The target is an HNH endonuclease family protein from Listeria monocytogenes.

Target sequence: IIADDVFLNNFSSFKTTNKLGLRYILKKINDSYSKEIAVLNDNNKIHLEHIMPIKADGWDIIKEEHEEYLWKIGNLTLLGSEYNKKSTNKIFNDKKDIYEYSEVQLTRKLLDYDEWNIDVIKERQVELAELAVNIWKV

Starting binder sequence: QSFNSGLPVKKDGKTYTFDEYFQEQLNENGISFDDDDEDNVSEEILEIFEEIFDIFLKESRKQDKEQAQ

In silico complex, binder last:
Amino acid sequence: IIADDVFLNNFSSFKTTNKLGLRYILKKINDSYSKEIAVLNDNNKIHLEHIMPIKADGWDIIKEEHEEYLWKIGNLTLLGSEYNKKSTNKIFNDKKDIYEYSEVQLTRKLLDYDEWNIDVIKERQVELAELAVNIWKV
Amino acid sequence: QSFNSGLPVKKDGKTYTFDEYFQEQLNENGISFDDDDEDNVSEEILEIFEEIFDIFLKESRKQDKEQAQ
């Protein structure tokens, strides 16, 4: 574990706007939570969900921090198409009212957070990176 | 050193960001891809992404081993 510092740093700082890749990464993490998870695909598409949204009106965040963290994996989850449309730019507590109906385990874990801010995003990036160490054993 | 706008990939002495290398591989395979069209992701495009991401992860692991000496 100690010998994984470069991996952890690189993964937790990973930032891309490649939506296909982000969906792949998040799906692999989601699959690691459950042996029972149903197939999330077919004709019902799973979309990227920005927890802190692209239009963050009403969020207590400055522009530079918003731009830096918007696309970090710690601010992203997966959400079914219909729920994603309903979630849109809502504040976090309103988003949780939608997330509680999701079958995506990765998204359901967000119900355990009381608030969503930059510090929480940073914490989740580390948590996801620690899972990634075991998912991508190379 | 490795994270300006994505994951750097080194190949043949040239450093690529992750997104640059991904696009280069698509071009080499004659694939046109619109990242904003989340509904039309082919298995071929995903396989290319997975391969490149695996390269990045292996490089990170290699650097970890070098630091642990």
């Amino acid at each position: 574990i100690i010998a994984d510092d470069v991996f952890l740093n690189n993964f937790s700082s990973f930032k891309t706007t490649n939506k296909l890749g982000l969906r792949y990464i998040l799906k692999k993490i989601n699959d690691s939570y459950s042996k029972e998870i149903a197939v999330l695909n077919d004709n019902n598409k799973i979309h990227l969900e920005h927890i802190m949204p692209i239009k963050a009106d009403g969020w207590d965040i400055i522009k530079e921090e918003h731009e830096e963290y918007l696309w970090k994996i710690g601010n992203l989850t997966l959400l079914g198409s219909e729920y994603n449309k309903k979630s849109t730019n809502k504040i976090f507590n309103d988003k949780k009212d939608i997330y509680e109906y999701s079958e995506v385990q990765l998204t359901r874990k967000l119900l355990d957070y009381d608030e969503w801010n930059i510090d929480v995003i940073k914490e989740r990036q580390v948590e996801l990176a620690e899972l990634a160490v075991n998912i991508w054993k190379v | 050193q490795s994270f300006n706008s994505g994951l750097p990939v080194k190949k043949d002495g040239k450093t690529y960001t992750f997104d640059e290398y991904f696009q280069e591989q698509l071009n080499e395979n004659g694939i046109s891809f619109d990242d904003d069209d989340e509904d039309n992701v082919s298995e071929e495009i995903l396989e290319i992404f997975e391969e490149i991401f695996d390269i990045f992860l292996k490089e990170s692991r290699k650097q970890d081993k070098e630091q642990a000496q």

All structures and binding outcomes described here are computed rather than measured.

## Variant 1: E50N

E50N is predicted to make the binder bind better. This position in the binder's second helix lies against target Y24 both before and after losing its charge, while binder L7 gains contact with target N10. A neutral amide may suit the aromatic neighbor better, though the contacts do not settle this. The variant becomes the current lead.

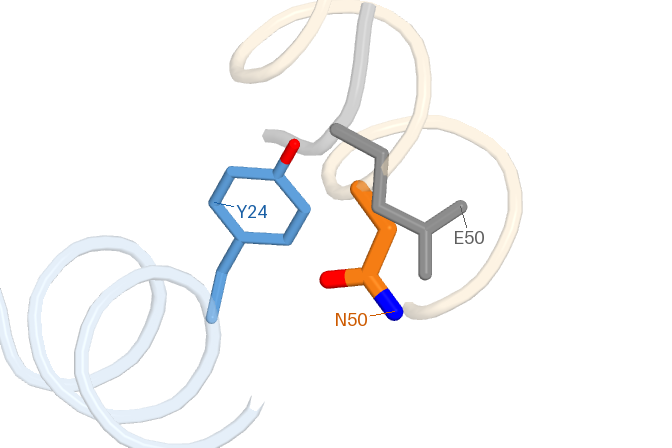
E50N beside target Y24, with the old binder overlaid on the new pose, the old side chain gray, the new one orange and the target blue. In every panel, a dashed line is a polar contact in that particular model; some don't hold up in repeat predictions, and the text doesn't count them.

## Variant 2: E38Q+L57F

E38Q+L57F is modelled as affinity-enhancing. Binder loop residue 38 trades a salt bridge with target R23 for a hydrogen bond to the K19 backbone and contact with L20. In the second helix, F57 keeps leucine's contacts with target Y24, I25 and W136 and also reaches F7. The ring plausibly fills this hydrophobic patch better, but neither edit is tested alone. Both carry forward.

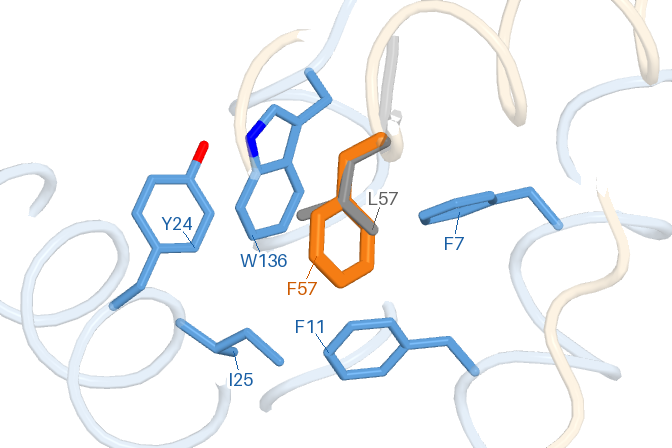
L57F among target F7, F11, Y24, I25 and W136.

## Variant 3: F3I+K65R

With F3I+K65R, predicted association is disfavored relative to the current lead. Binder loop residue 3 still meets target K15. In the second helix, R65 adds a hydrogen bond to the backbone of target V138 but leaves A3. A new hydrogen bond does not guarantee a net gain, and the pair is dropped.

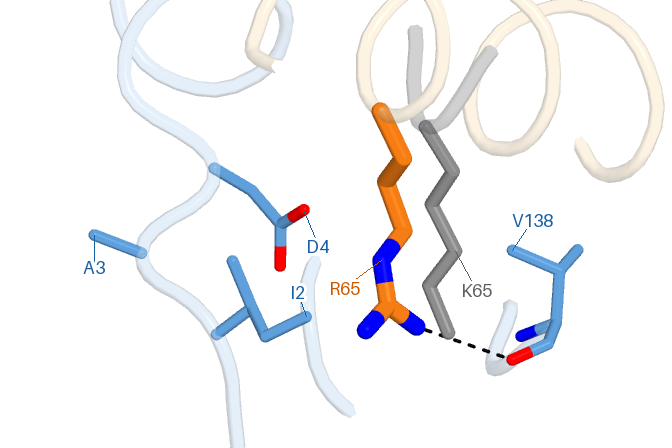
K65R with target I2, A3, D4 and V138.

## Variant 4: F3I

The computed affinity with F3I alone trails that of the current lead. Phenylalanine rests against target K15, whereas isoleucine only grazes it, and binder K65 loses target A3. In this setting, the ring may cover the lysine's aliphatic stem better. The edit is not kept.

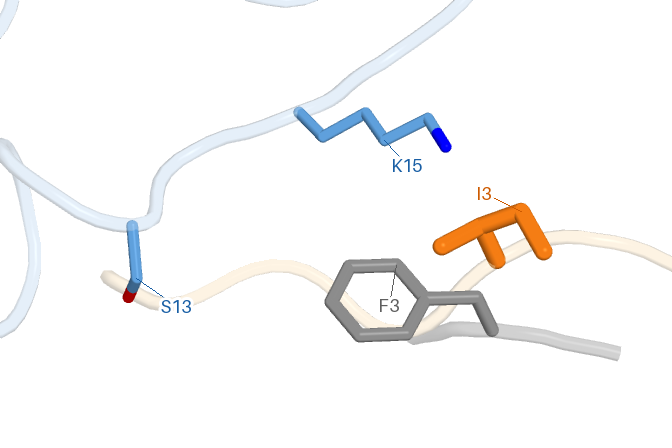
F3I near target S13 and K15.

## Variant 5: F18W+K65Y

F18W+K65Y is predicted to make binding far worse. In the binder's first helix, W18 retains target F14, N18 and G21 but loses T16. Binder Y65 keeps target A3 but loses V138, and binder L7 and D64 also give up interactions. The bulkier rings may fit poorly, though their effects cannot be separated. Both are discarded.

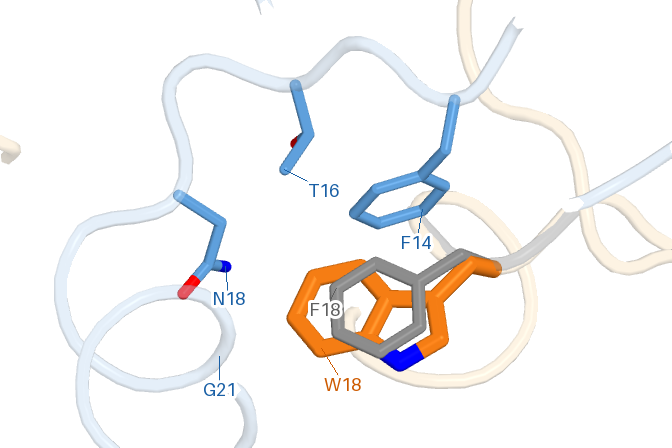
F18W with target F14, T16, N18 and G21.

## Variant 6: F49A+R61V

F49A+R61V, both in the second helix, is modelled as affinity-neutral. Binder A49 scarcely reaches target L20, which the phenylalanine touched. Binder V61 gives up arginine's salt bridge to target D4, its hydrogen bonds to the V133 and W136 backbones and its contact with V138, but stays against F7 and W136. Those polar bonds may do little more than repay the cost of shedding water. The current lead stands.

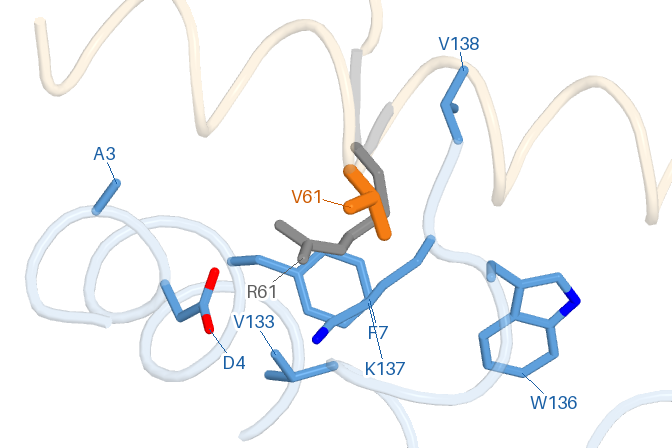
R61V with target residues including D4, F7, V133, W136 and V138.

## Variant 7: F18Q+F53H+D54N

With F18Q+F53H+D54N, predicted association is strongly disfavored. In the current lead, binder F18 covers target F14, T16, N18 and G21. On the second helix, F53 covers target L20, G21 and Y24, while binder D54 hydrogen-bonds to target Y24 and forms a salt bridge with K28. The variant cannot be placed reliably, so its contacts are unknown. Lost hydrophobic burial is a plausible cause, and none of the edits is kept.

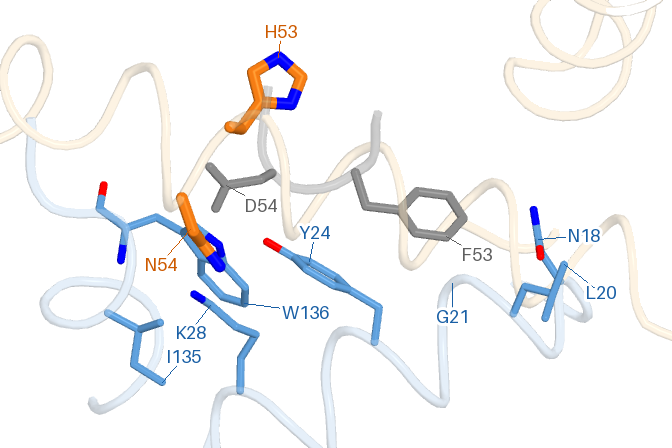
F53H+D54N overlaid on the earlier design's pose, near target L20, G21, Y24 and K28.

## Variant 8: N50Q+R61Y+K62Y

The expected affinity with N50Q+R61Y+K62Y falls far below that of the current lead. Before these second-helix edits, binder N50 touches target Y24, binder R61 spans the site around target D4 and W136, and binder K62 just brushes target V138. The new binding arrangement is too uncertain to interpret, and no single edit can be blamed. The set is dropped.

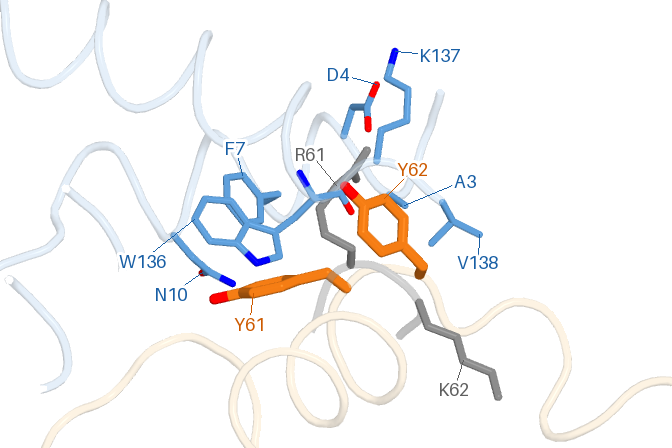
R61Y+K62Y with target residues including D4, F7, W136 and V138.

## Variant 9: Q38P+F49A+R61Y

Q38P+F49A+R61Y is predicted to improve binding. Binder P38 cannot donate glutamine's hydrogen bond to target K19 and instead sits against L20 and R23, perhaps stiffening its loop, where binder D36 now meets target K19. Binder A49 again largely withdraws from target L20.

Binder Y61 replaces arginine's salt bridge and backbone bonds with a hydrogen bond to target D4, and lies against A3, F7, K137 and V138. Tyrosine is therefore acceptable here, suggesting that variant 8 suffers from its other edits or their combination. All three edits enter the current lead.

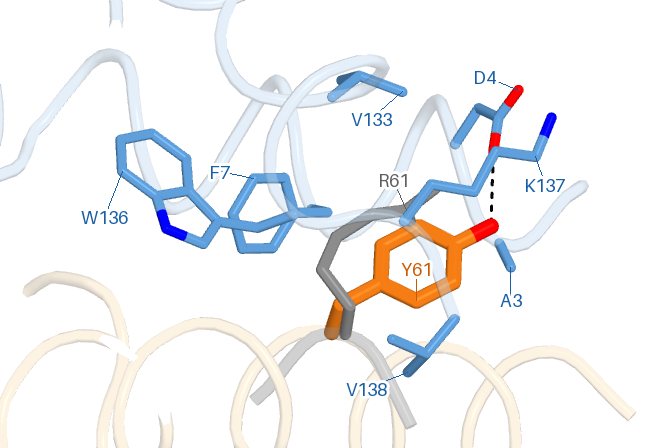
R61Y with target residues including A3, D4, F7, K137 and V138.

## Variant 10: F18M+D19S+Y61A

F18M+D19S+Y61A is modelled as affinity-reducing. Binder M18 keeps phenylalanine's partners, and its neighbor S19 moves a hydrogen bond from target T16 to N18. Binder A61 touches target F7 and W136 but loses tyrosine's reach to A3, D4, K137 and V138. That loss is a likely contributor, although it is not isolated. The current lead is unchanged.

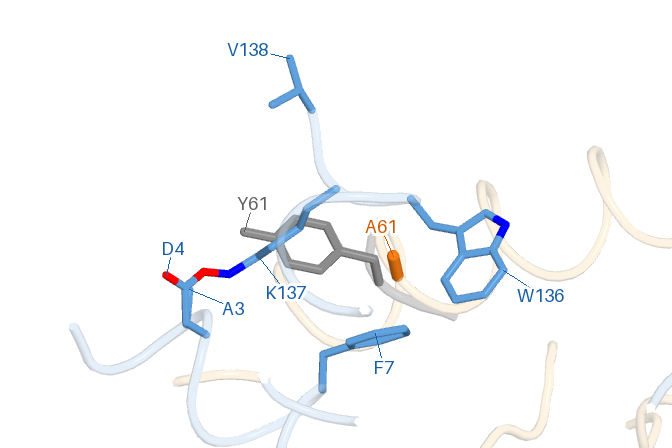
Y61A with target A3, D4, F7, W136, K137 and V138.

## Variant 11: S2Y

With S2Y, predicted association is on par with the current lead. Serine in the binder's N-terminal loop only skims target K15, and tyrosine finds no lasting partner. A large ring presumably adds little without a surface to rest on. The edit is not adopted.

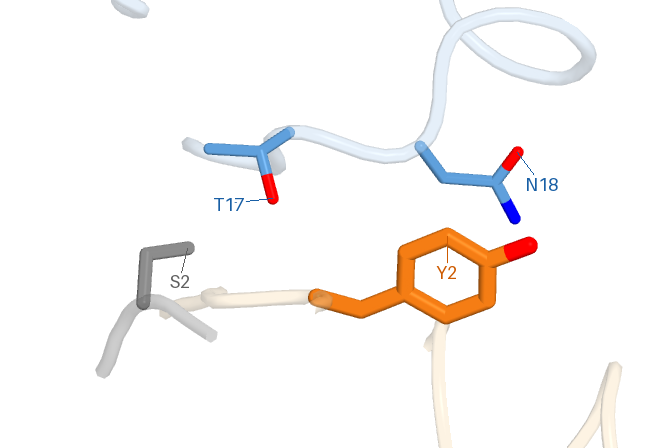
S2Y near target T17 and N18, with the old binder overlaid on the new pose.

## Variant 12: D39Q+V41D

The computed affinity with D39Q+V41D trails that of the current lead. Binder loop residue 39 loses its hydrogen bond to target H47, while residue 41 remains at the edge of target L20. Binder D36 and P38 also lose their contacts with target K19, L20 and R23. A charge beside the leucine, or the missing hydrogen bond, may unsettle the whole loop. Neither edit is kept.

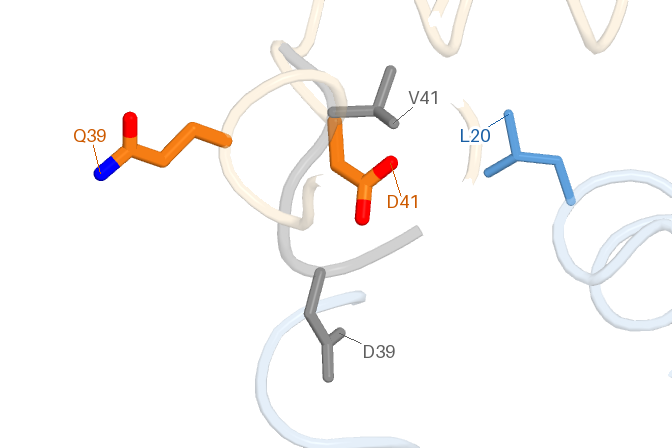
D39Q+V41D near target L20, with the old binder overlaid on the new pose.

## Variant 13: D36S

D36S is predicted to leave binding about the same. The shorter loop residue loses contact with target K19, while binder V41 settles against target L20. Either these changes offset each other or the aspartate contributes little. The current lead retains D36.

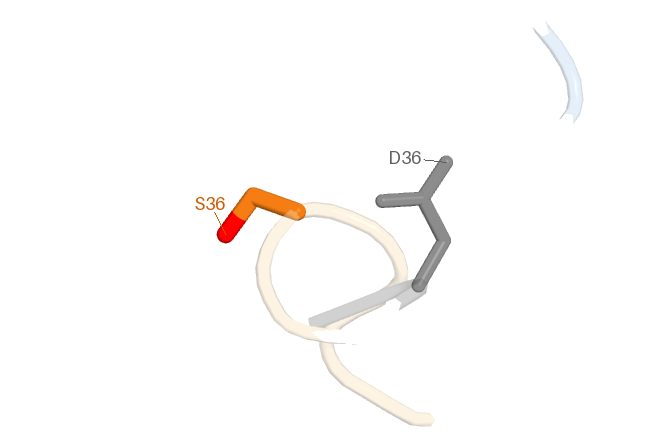
D36S with the old binder overlaid on the new pose and no target residue close enough to draw.

## Variant 14: F3I+S60A+D64G

F3I+S60A+D64G is modelled as affinity-enhancing. In the second helix, A60 rests against target F7, which serine hardly reached. Binder G64 gives up aspartate's hydrogen bond to target N10 and its close contact with V6 and F7, and binder Y61 shifts from target A3 to W136. Binder I3 has no stable partner.

Since F3I alone was unfavorable earlier, the gain probably comes from removing polar groups beside target F7, though no edit is isolated in this setting. All three carry forward.

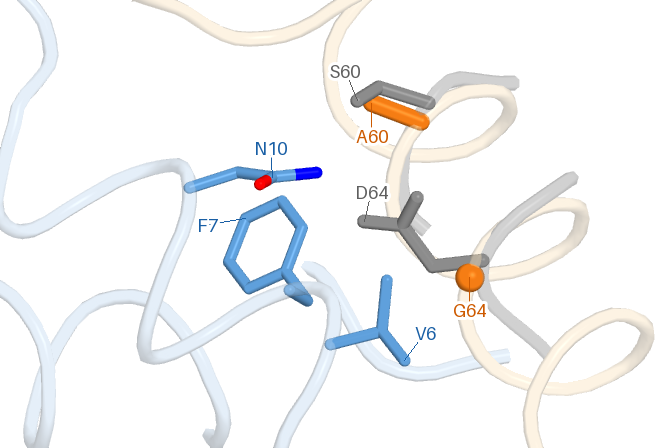
S60A+D64G with target V6, F7 and N10.

## Variant 15: F22L+D35P+D36S

With F22L+D35P+D36S, predicted association is disfavored relative to the current lead. In the first helix, F22 contacts target N18 and L20, whereas leucine only grazes N18. Binder loop residue 35 gains just a faint touch on target K19, and binder S36 loses the hydrogen bond to that lysine's backbone. Thinner coverage of this target segment may explain the result, and the edits are dropped.

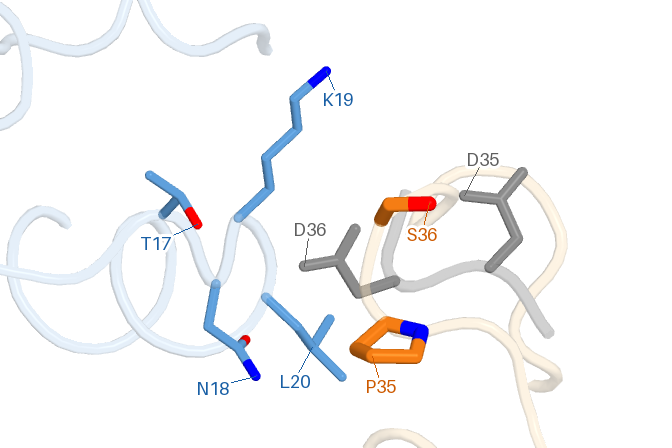
D35P+D36S near target T17, N18, K19 and L20.

## Variant 16: F53Y+A68S

The expected affinity with F53Y+A68S is below that of the current lead. Binder Y53 keeps target L20, G21 and Y24 and adds hydrogen bonds to N18 and the G21 backbone, while binder F22 loses target N18. Near the binder's C-terminus, S68 bonds to the backbone of target A3, which alanine only brushed. Burying the new hydroxyls may cost more than their bonds return. Neither edit is retained.

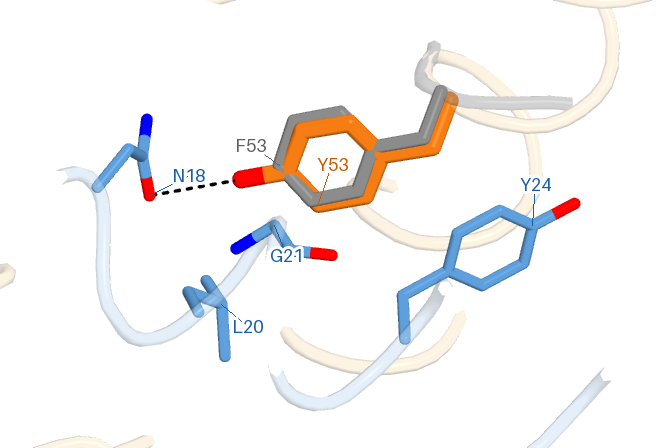
F53Y with target N18, L20, G21 and Y24.

## Variant 17: K62Q

K62Q makes no clear difference to predicted binding. Lysine and glutamine at this second-helix position both make only glancing contact with target V138, so the charge appears unimportant. The current lead stays.

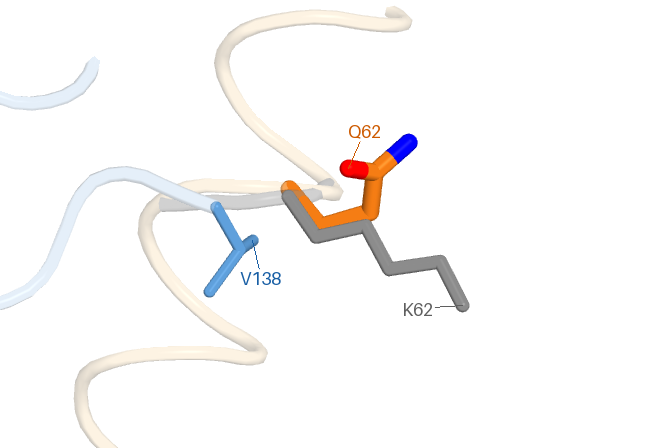
K62Q beside target V138.

## Variant 18: I3V

I3V is modelled as affinity-neutral. Isoleucine has no persistent target contact, and valine merely skims target K15 and T16. This loop position seems peripheral in the current lead, and the edit is not adopted.

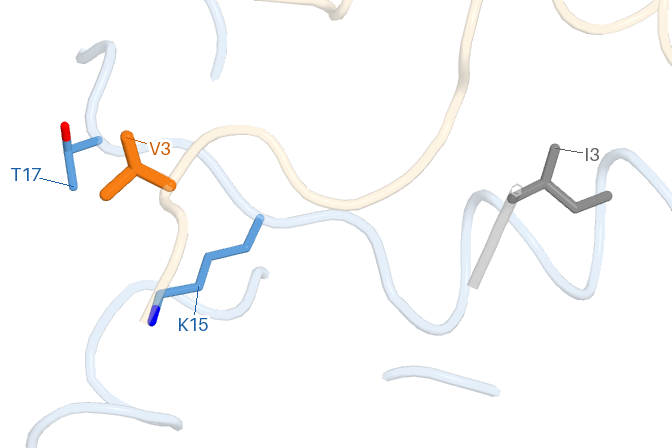
I3V near target K15 and T17, with the old binder overlaid on the new pose.

## Variant 19: L7I+D39E

With the loop edits L7I+D39E, predicted association roughly matches the current lead. Binder I7 keeps target N10, F11 and F14 but loses target F7, which binder F57 picks up. The longer E39 turns a marginal contact with target H47 into a hydrogen bond. These changes may be minor or may cancel, and neither edit is kept.

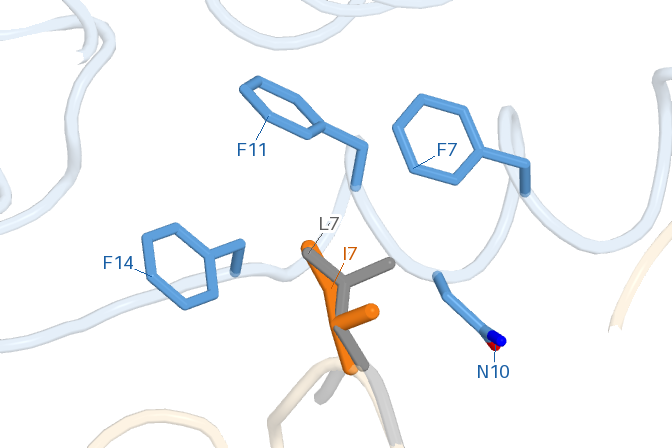
L7I with target F7, N10, F11 and F14.

## The final design and what the target favors

The best design is variant 14, which is predicted to bind far better than the start and has a confidently modelled interface. Relative to the start, it carries F3I+E38P+F49A+E50N+L57F+S60A+R61Y+D64G.

Final binder sequence: QSINSGLPVKKDGKTYTFDEYFQEQLNENGISFDDDDPDNVSEEILEIANEIFDIFFKEAYKQGKEQAQ

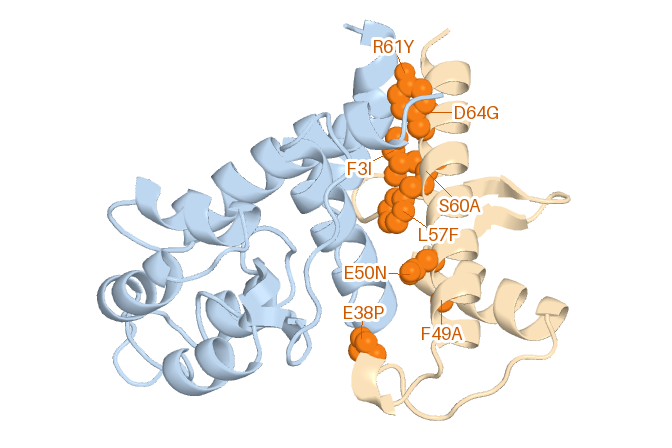
The final complex, with the target pale blue, the binder pale orange and side chains that differ from the start as orange spheres.

The predictions favor a largely nonpolar face on the binder's second helix. Phenylalanine at 53 covers target L20, G21 and Y24, and phenylalanine at 57 meets target F11, Y24, I25 and W136. Tyrosine at 61 combines contact with target F7 and W136 with a hydrogen bond to D4. Small, uncharged residues at 60 and 64 are favored near target F7, while binder N50 and D54 provide an amide and a hydrogen-bonding partner for target Y24.

Around target F14 to R23, the favored binder keeps phenylalanines at 18 and 22, an aliphatic residue at 7 and a close-fitting loop with proline at 38. Positions 2 and 62 each tolerate the single edit tried, and 49 does not appear to need a ring.

The predictions disfavor combinations that make binder positions 18 and 53 more polar, enlarge 18 and 65, shrink 22, cut 61 down to alanine or put a charge at 41. Most of these lessons rest on grouped edits, but together they suggest that well-fitted nonpolar contact matters more on this surface than extra hydrogen bonds.